User: The target is a lytic transglycosylase from Burkholderia cepacia, and the binder is an antibody Fv.
Target: MMGGEPPVVPPNFPVLACVVQAAHQNDIPLALLLAIGKQEGGRVGMRKPNTDGSTDNGPMQINNRAWGARLSTYGITMDMVADDPCVNVHTAAFILRTEINSAGGNVWFGVGHYHSRTPWRANQYMQLVWKRYQPIVEELERLGYRD
Starting Fv: VH: QVQLVQSGAEVKKPGSSVKVSCKASGGAFALAAISWVRQAPGQGLEWMGWINHIIVIENYAQKFQGRVIITADESSNTAYMELNSLKSEDTAVYYCAKIVVHTVDPNGTGSTYTLAIWGQGTMVTVSS VL: DIVLTQTPLSLPVSLGDQASISCRSSQSLLRSNGNTNLHWYLQKPGQSPKLLIYKVSERASGVPDRFSGSGSGTDFTLKISRVEAEDLGVYFCSQTDGKAVNTFGAGTKLELK

Computed backbone of the complex, before any changes:
Amino acid sequence: MMGGEPPVVPPNFPVLACVVQAAHQNDIPLALLLAIGKQEGGRVGMRKPNTDGSTDNGPMQINNRAWGARLSTYGITMDMVADDPCVNVHTAAFILRTEINSAGGNVWFGVGHYHSRTPWRANQYMQLVWKRYQPIVEELERLGYRD
Amino acid sequence: QVQLVQSGAEVKKPGSSVKVSCKASGGAFALAAISWVRQAPGQGLEWMGWINHIIVIENYAQKFQGRVIITADESSNTAYMELNSLKSEDTAVYYCAKIVVHTVDPNGTGSTYTLAIWGQGTMVTVSS
Amino acid sequence: DIVLTQTPLSLPVSLGDQASISCRSSQSLLRSNGNTNLHWYLQKPGQSPKLLIYKVSERASGVPDRFSGSGSGTDFTLKISRVEAEDLGVYFCSQTDGKAVNTFGAGTKLELK
Repeated sequence: MMGGEPPVVPPNFPVLACVVQAAHQNDIPLALLLAIGKQEGGRVGMRKPNTDGSTDNGPMQINNRAWGARLSTYGITMDMVADDPCVNVHTAAFILRTEINSAGGNVWFGVGHYHSRTPWRANQYMQLVWKRYQPIVEELERLGYRD
Repeated sequence: QVQLVQSGAEVKKPGSSVKVSCKASGGAFALAAISWVRQAPGQGLEWMGWINHIIVIENYAQKFQGRVIITADESSNTAYMELNSLKSEDTAVYYCAKIVVHTVDPNGTGSTYTLAIWGQGTMVTVSS
Repeated sequence: DIVLTQTPLSLPVSLGDQASISCRSSQSLLRSNGNTNLHWYLQKPGQSPKLLIYKVSERASGVPDRFSGSGSGTDFTLKISRVEAEDLGVYFCSQTDGKAVNTFGAGTKLELK
């Protein structure tokens, strides 16, 4: 599948080319990154306010309080995260990989922690992403894509 | 303090390629975010593209798309810019520059970035 | 595409003069969050560019207070209250959008009369 050809993916998914590249570069299953994107429901330029005064930013809804300071040390501003679809998705994939690694390699604990470190919220999020993930895996397999 | 040291001047024939190196020293994440900018003799500054090694992304100005490849090697702490299919109008000084974020609040909402640290430049001359 | 137009292209001065350099953007640089990502660089003869001012008016570390930046929207100005010999060179305005793209003005050469 990966023998020098790009994966066959649905052409109508927002920021799809960036999602494919980000998933590959960060060793994240494409279907999982797509599922998180659908669950978050964000858009380029979106800065969704939270009750604590933070924002969730861009297509993948990256929280500035959780990540803003660390991303700044990496040369990434929250404006890039909100406004550049490729920076947003690559940052989200990096964050997810970081959370998976922090969970001892447990992918679904990493997915939960992408949303929240609060256990009941992480578990709820994990289940919501799982529901989106299964149909996406089936769709990618139907289109001939393999991880 | 981060310093960027570039490879030496090069003379190239049209149609060939050049690969300029940019070695960083003096800190963690020195190569996290590097831009490449060129300056033709007597002309202004022209942005070519950037790489972020942490989130593993690179992006190029449309003018250079398909001819430029920007890479980084963490083990040698070195970034590279390769420009292919050289033409005489590619004669320029090529700079690497570190992207530095200037934070004005702890959540990063008022932050900006600049090219705050520059290499010394590499003269590339393309002539037949 | 954003175009930055600098005037003048050449600014002859005597030491001790006040100098003023203009940068005009083809579009407003005011972002929805109130930020304006307009920056100034100085390139001294034979040297790499160096950051001088960021976000319109913020001086970079080590930049003397005789340098000041101002402006909003589409019109921006760099002022030098008393020109010194070390200030000679080419001044570039630059903007950065949220897509990690840098745009540069054509430069203004500050030179002795």
What is the site like?

Expert: It is largely helical, with a hydrophobic patch around Tyr74, Ile76, Val87 and Phe94, and the acidic Asp79, Asp83 and Asp84 nearby. Numbering is sequential along each chain; antibody residues are marked heavy or light, and unmarked ones are the target's. All structures and binding outcomes here are computed, not measured.

User: True or false: light A100L binds less tightly than the starting design, our first baseline.

Expert: False; predicted binding is roughly equal. The alanine only grazes Met80 and Asp84, while leucine rests against Thr77 and Met80. The pose shifts, however, and heavy-chain contacts are both gained and lost, which may cancel any benefit. The baseline stands.

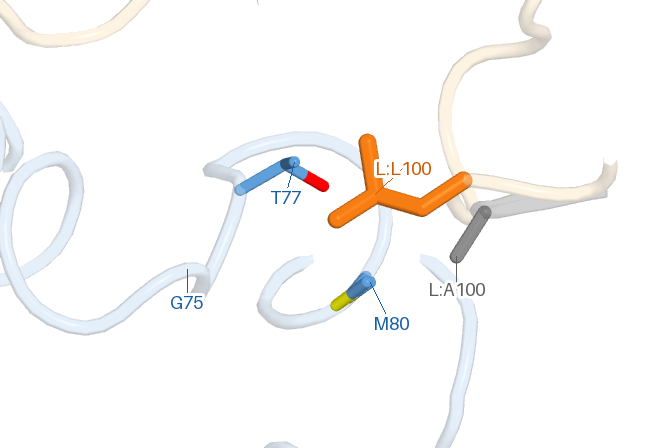
Light A100L near Gly75, Thr77 and Met80, with the old binder laid onto the new pose (old side chain gray, new orange, target blue). Only one of the repeated predictions is pictured each time, with dashes for its possible hydrogen bonds; the text counts only contacts that most of the models share.

User: Rate heavy I55L: helps, hurts, or neutral?

Expert: Neutral in the predictions, so it is not kept. In CDR-H2, leucine retains the isoleucine's packing on Ile76 and Phe94 and its backbone hydrogen bond to His90, trading packing on Val87 and His90 for Thr91. Either hydrophobic shape seems to fit.

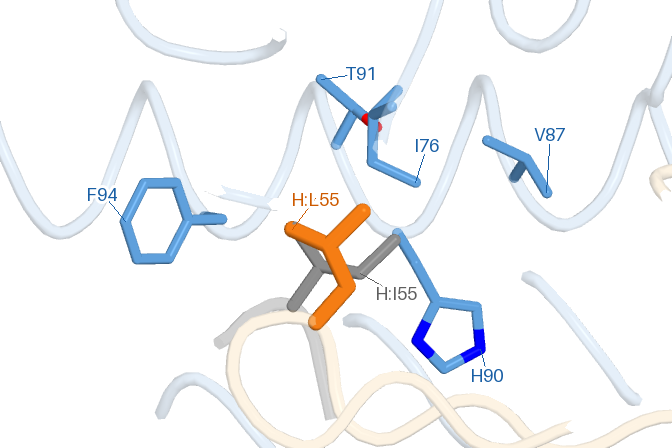
Heavy I55L among Ile76, Val87, His90, Thr91 and Phe94.

User: Does binding survive heavy I57L intact?

Expert: Yes, and it is predicted to improve. Both side chains lie against Cys86, Val87 and His90, so the contacts alone don't explain the gain; leucine's branching may simply fit better. This variant becomes the baseline.

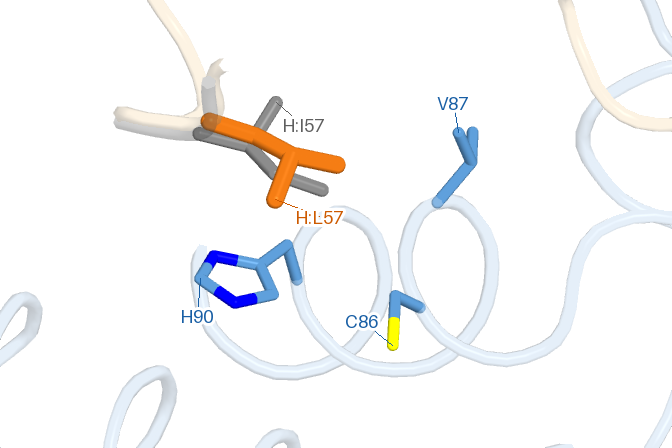
Heavy I57L beside Cys86, Val87 and His90.

User: Might light R31S/N37V be expected to bind more poorly?

Expert: No; binding should be similar, and the baseline stays. Light Arg31 forms salt bridges with Asp79 and Asp83 but sits near the like-charged Arg47. Serine gives up both attraction and repulsion, which may offset each other. Valine loses the asparagine's marginal contact with Asp79.

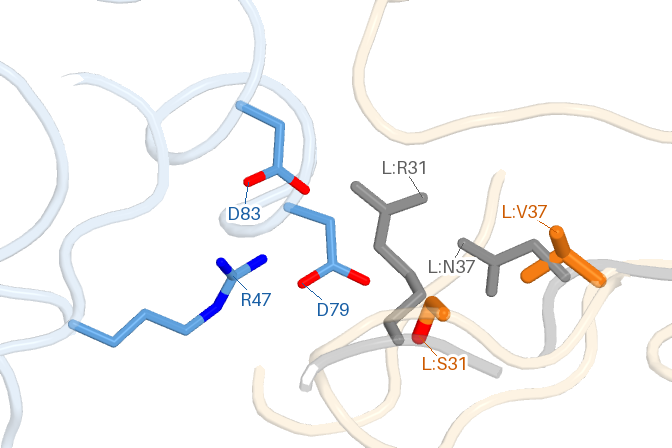
Light R31S/N37V near Arg47, Asp79 and Asp83.

User: Would light K99T be a stronger or a weaker candidate?

Expert: Neither; it is predicted to be equivalent and is left out. Lysine and threonine both just brush Asp83 and Asp84, so the positive charge apparently contributes little.

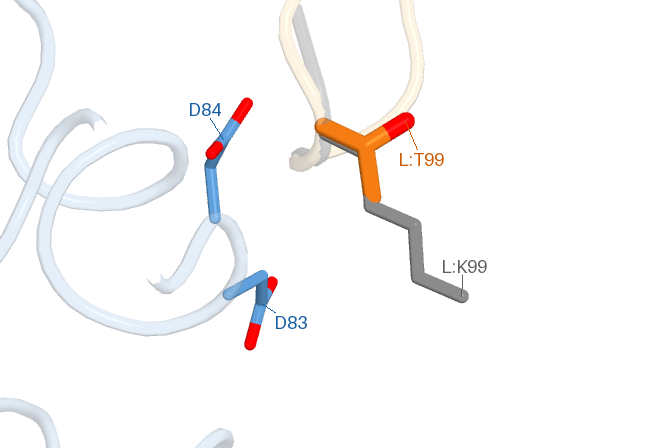
Light K99T near Asp83 and Asp84.

User: True or false: heavy N52D binds less tightly than the baseline.

Expert: True, predicted binding is far weaker, and the variant is dropped. Heavy Asn52 hydrogen-bonds to the Tyr74 backbone and packs against Ile76; with aspartate, no reliable pose emerges. Aspartate lacks the amide's hydrogen-bond donor and would put a charge beside hydrophobic surface, either of which could be responsible.

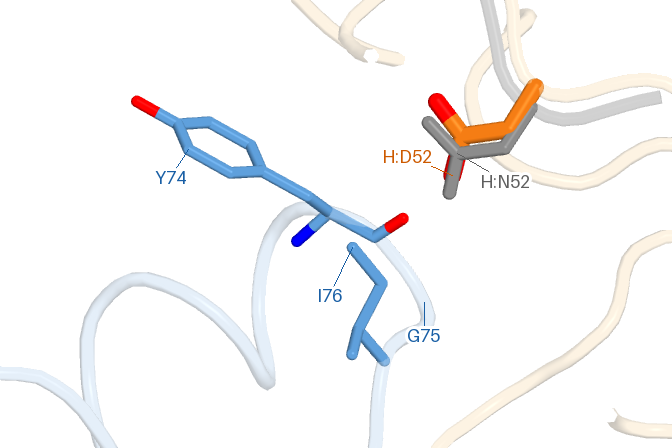
Heavy N52D near Tyr74, Gly75 and Ile76, with the variant laid onto the earlier pose.

User: Does heavy A33V help, hurt, or make no difference?

Expert: It hurts badly in the model and is discarded. The alanine sits lightly against Tyr74 and Gly75. Valine presses on Gly75, while heavy Ile99 loses that residue and heavy Asn52 and Val101 lose Ile76. The added bulk probably pushes these neighbours away.

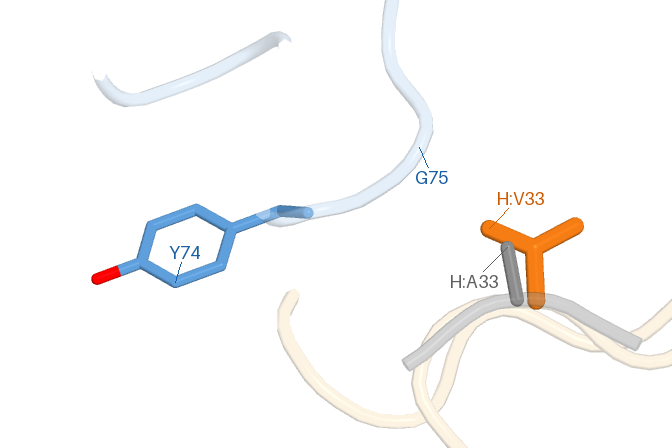
Heavy A33V beside Tyr74 and Gly75.

User: Does binding hold up with heavy F29L?

Expert: Yes, it is predicted to stay intact, though with no gain to keep. Phenylalanine touches Thr73 and Tyr74, leucine only Tyr74. An aromatic ring seems optional here.

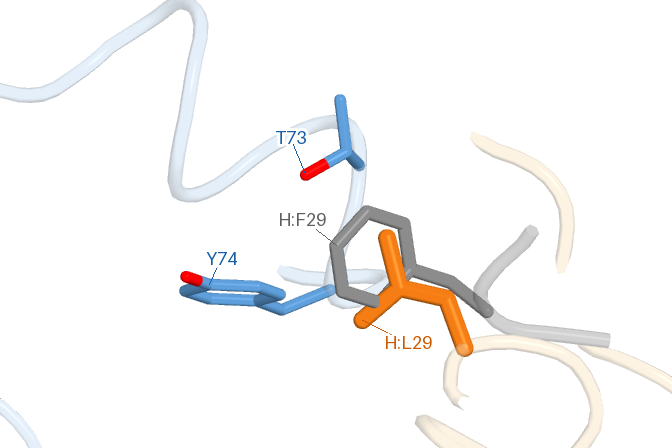
Heavy F29L near Thr73 and Tyr74.

User: Might heavy N52L/I54W bind more poorly?

Expert: Yes, much poorer binding is expected, so the baseline stays. Leucine keeps the asparagine's contact with Ile76 but cannot make its hydrogen bond to Tyr74. Tryptophan keeps the isoleucine's contact with Tyr74 but loses Phe94. Either could be to blame, although heavy N52D also points to the amide mattering.

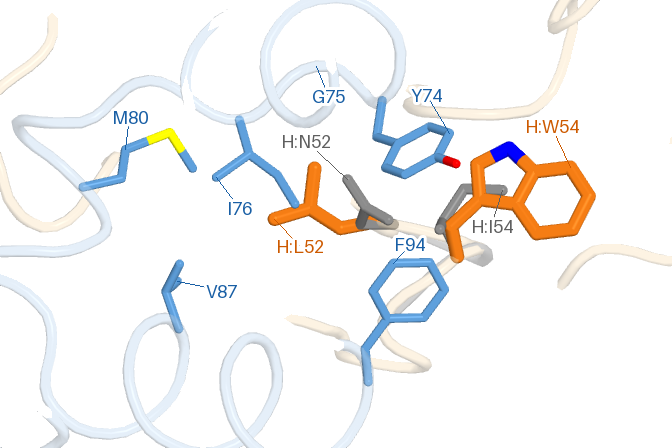
Heavy N52L/I54W near Tyr74, Ile76, Val87 and Phe94.

User: Is heavy N107F a stronger or a weaker candidate?

Expert: Far weaker, the prediction suggests, and it is not adopted. In CDR-H3, heavy Asn107 makes a backbone hydrogen bond to Asn64 and leans on Arg65. The variant has no dependable pose, so its contacts cannot show why.

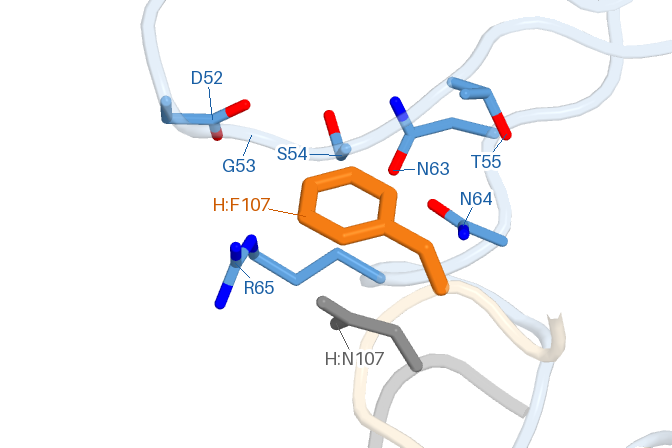
Heavy N107F near Gly53, Asn64 and Arg65, with the variant laid onto the earlier pose.

User: True or false: light N37Y weakens binding.

Expert: False; computed binding is about equal, leaving the baseline unchanged. Asparagine hardly reaches Asp79, whereas tyrosine packs against it and hydrogen-bonds to it. Light Arg31 loses its salt bridge to Asp79, so one partner seems merely to replace another.

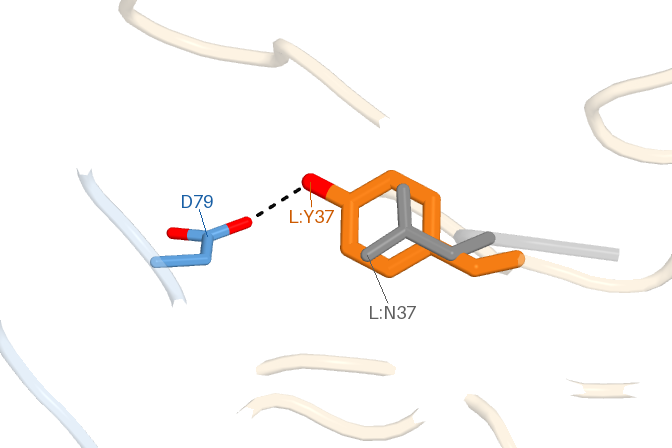
Light N37Y beside Asp79.

User: How would you rate heavy V56R/G108Y?

Expert: It is predicted to help, and becomes the baseline. Arginine keeps the valine's packing on Gln25 and hydrogen-bonds to that residue's backbone, though the backbone bond to His90 goes. Where glycine had no lasting contact, tyrosine covers Gly68 and Ala69, small helix residues that leave room for a ring. Either substitution, or both, could supply the gain.

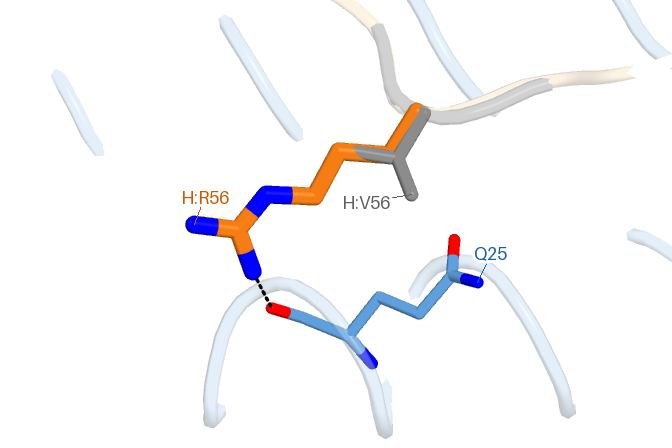
Heavy V56R beside Gln25.

User: Does binding survive heavy N107F on this baseline?

Expert: Yes, this time it is predicted to stay intact, without earning a place. Phenylalanine keeps the backbone bond to Asn64, loses the asparagine's hydrogen bond to Arg65, and packs on Gly53, Ser54, Asn64 and Arg65. Perhaps the neighbouring heavy Tyr108 now steadies the loop, though heavy Arg56 is also new.

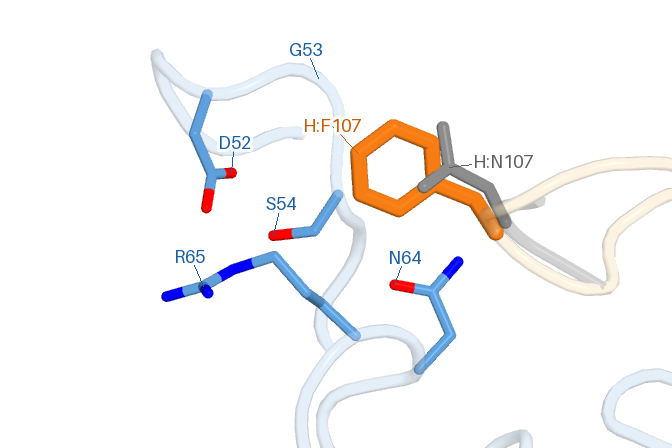
Heavy N107F near Gly53, Ser54, Asn64 and Arg65.

User: Might heavy I55T/light R31A be expected to bind more poorly?

Expert: Yes, far poorer binding is expected, and the pair is dropped. No trustworthy pose emerges. Heavy Ile55 nestles among Ile76, Val87, His90, Thr91 and Phe94, where threonine is smaller and more polar, and alanine cannot form light Arg31's salt bridges. Since light R31S/N37V was tolerated, threonine is the likelier cause, but it is not tested alone.

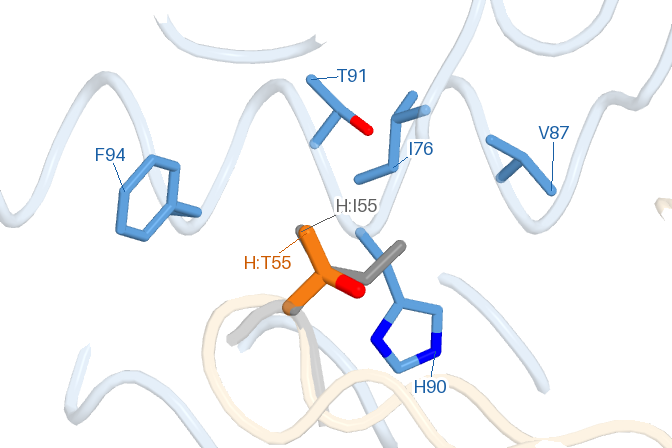
Heavy I55T near Ile76, Val87, His90, Thr91 and Phe94.

User: Would light K99T be stronger or weaker on the present baseline?

Expert: Neither; it again looks equivalent in the model and is left out. Both side chains now rest against Asp84, but the lysine forms no salt bridge, which may be why its charge is dispensable.

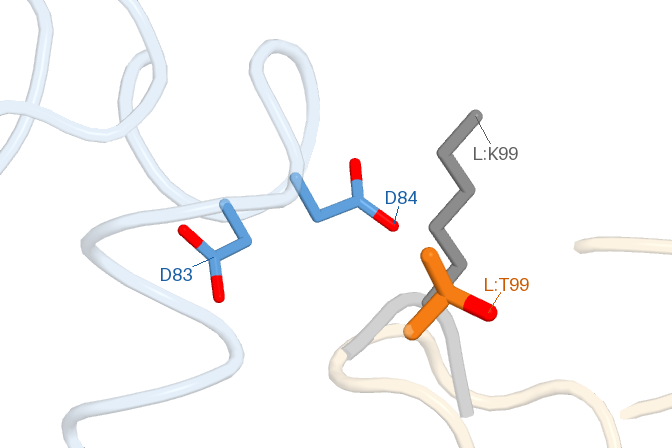
Light K99T near Asp83 and Asp84.

User: True or false: light V101P binds less tightly.

Expert: False; predicted binding is much the same, so the baseline stays. Neither residue makes steady contact with the target, and CDR-L3 appears to accommodate proline's rigid backbone.

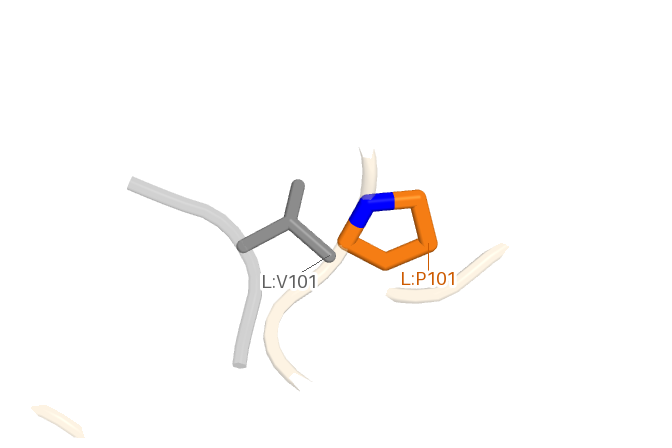
Light V101P, with no target residue close enough to draw.

User: Rate heavy N107Y: helps, hurts, or neutral?

Expert: Neutral, as modelled, and it is not kept. Tyrosine retains the backbone bond to Asn64, packs on Gly53, Ser54 and Arg65, and hydrogen-bonds to the Asp52 backbone. These gains may only make up for the asparagine's lost hydrogen bond to Arg65.

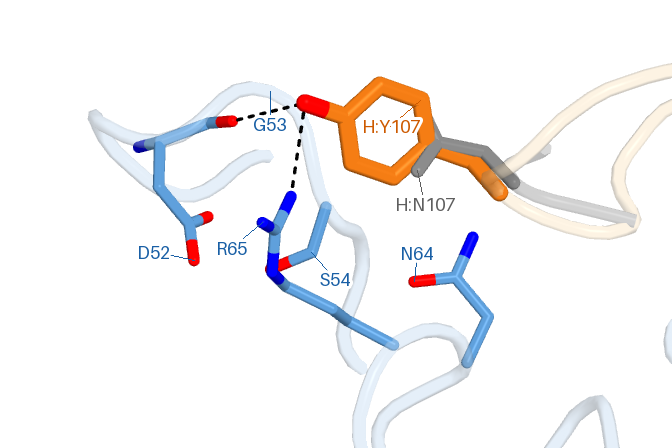
Heavy N107Y near Asp52, Gly53, Ser54, Asn64 and Arg65.

User: Which design is best overall?

Expert: The one carrying heavy V56R/I57L/G108Y, which has a confidently modelled interface and is predicted to bind better than the start.
Final Fv: VH: QVQLVQSGAEVKKPGSSVKVSCKASGGAFALAAISWVRQAPGQGLEWMGWINHIIRLENYAQKFQGRVIITADESSNTAYMELNSLKSEDTAVYYCAKIVVHTVDPNYTGSTYTLAIWGQGTMVTVSS VL: DIVLTQTPLSLPVSLGDQASISCRSSQSLLRSNGNTNLHWYLQKPGQSPKLLIYKVSERASGVPDRFSGSGSGTDFTLKISRVEAEDLGVYFCSQTDGKAVNTFGAGTKLELK

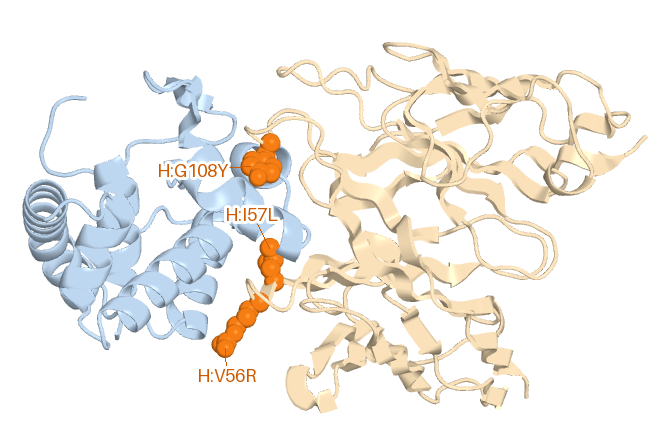
The final complex, with the target pale blue, the binder pale orange and side chains that differ from the start as orange spheres.

User: What does this target want from a binder?

Expert: The predictions favor a hydrophobic CDR-H2 on the patch from Tyr74 to Phe94: isoleucine at heavy 54, isoleucine or leucine at heavy 55, and leucine at heavy 57. Beside it, they favor asparagine at heavy 52, bonded to the Tyr74 backbone, and a small alanine at heavy 33. Heavy Arg56 at Gln25 and heavy Tyr108 over Gly68 and Ala69 are favored as a pair.

The light chain meets the acidic residues with polar side chains and seems more forgiving. The predictions argue against bulk at heavy 33, replacing heavy Asn52 and, less certainly, a small polar residue at heavy 55. Aromatics at heavy 107 bring no predicted gain, and are seen to be tolerated only alongside heavy V56R/G108Y.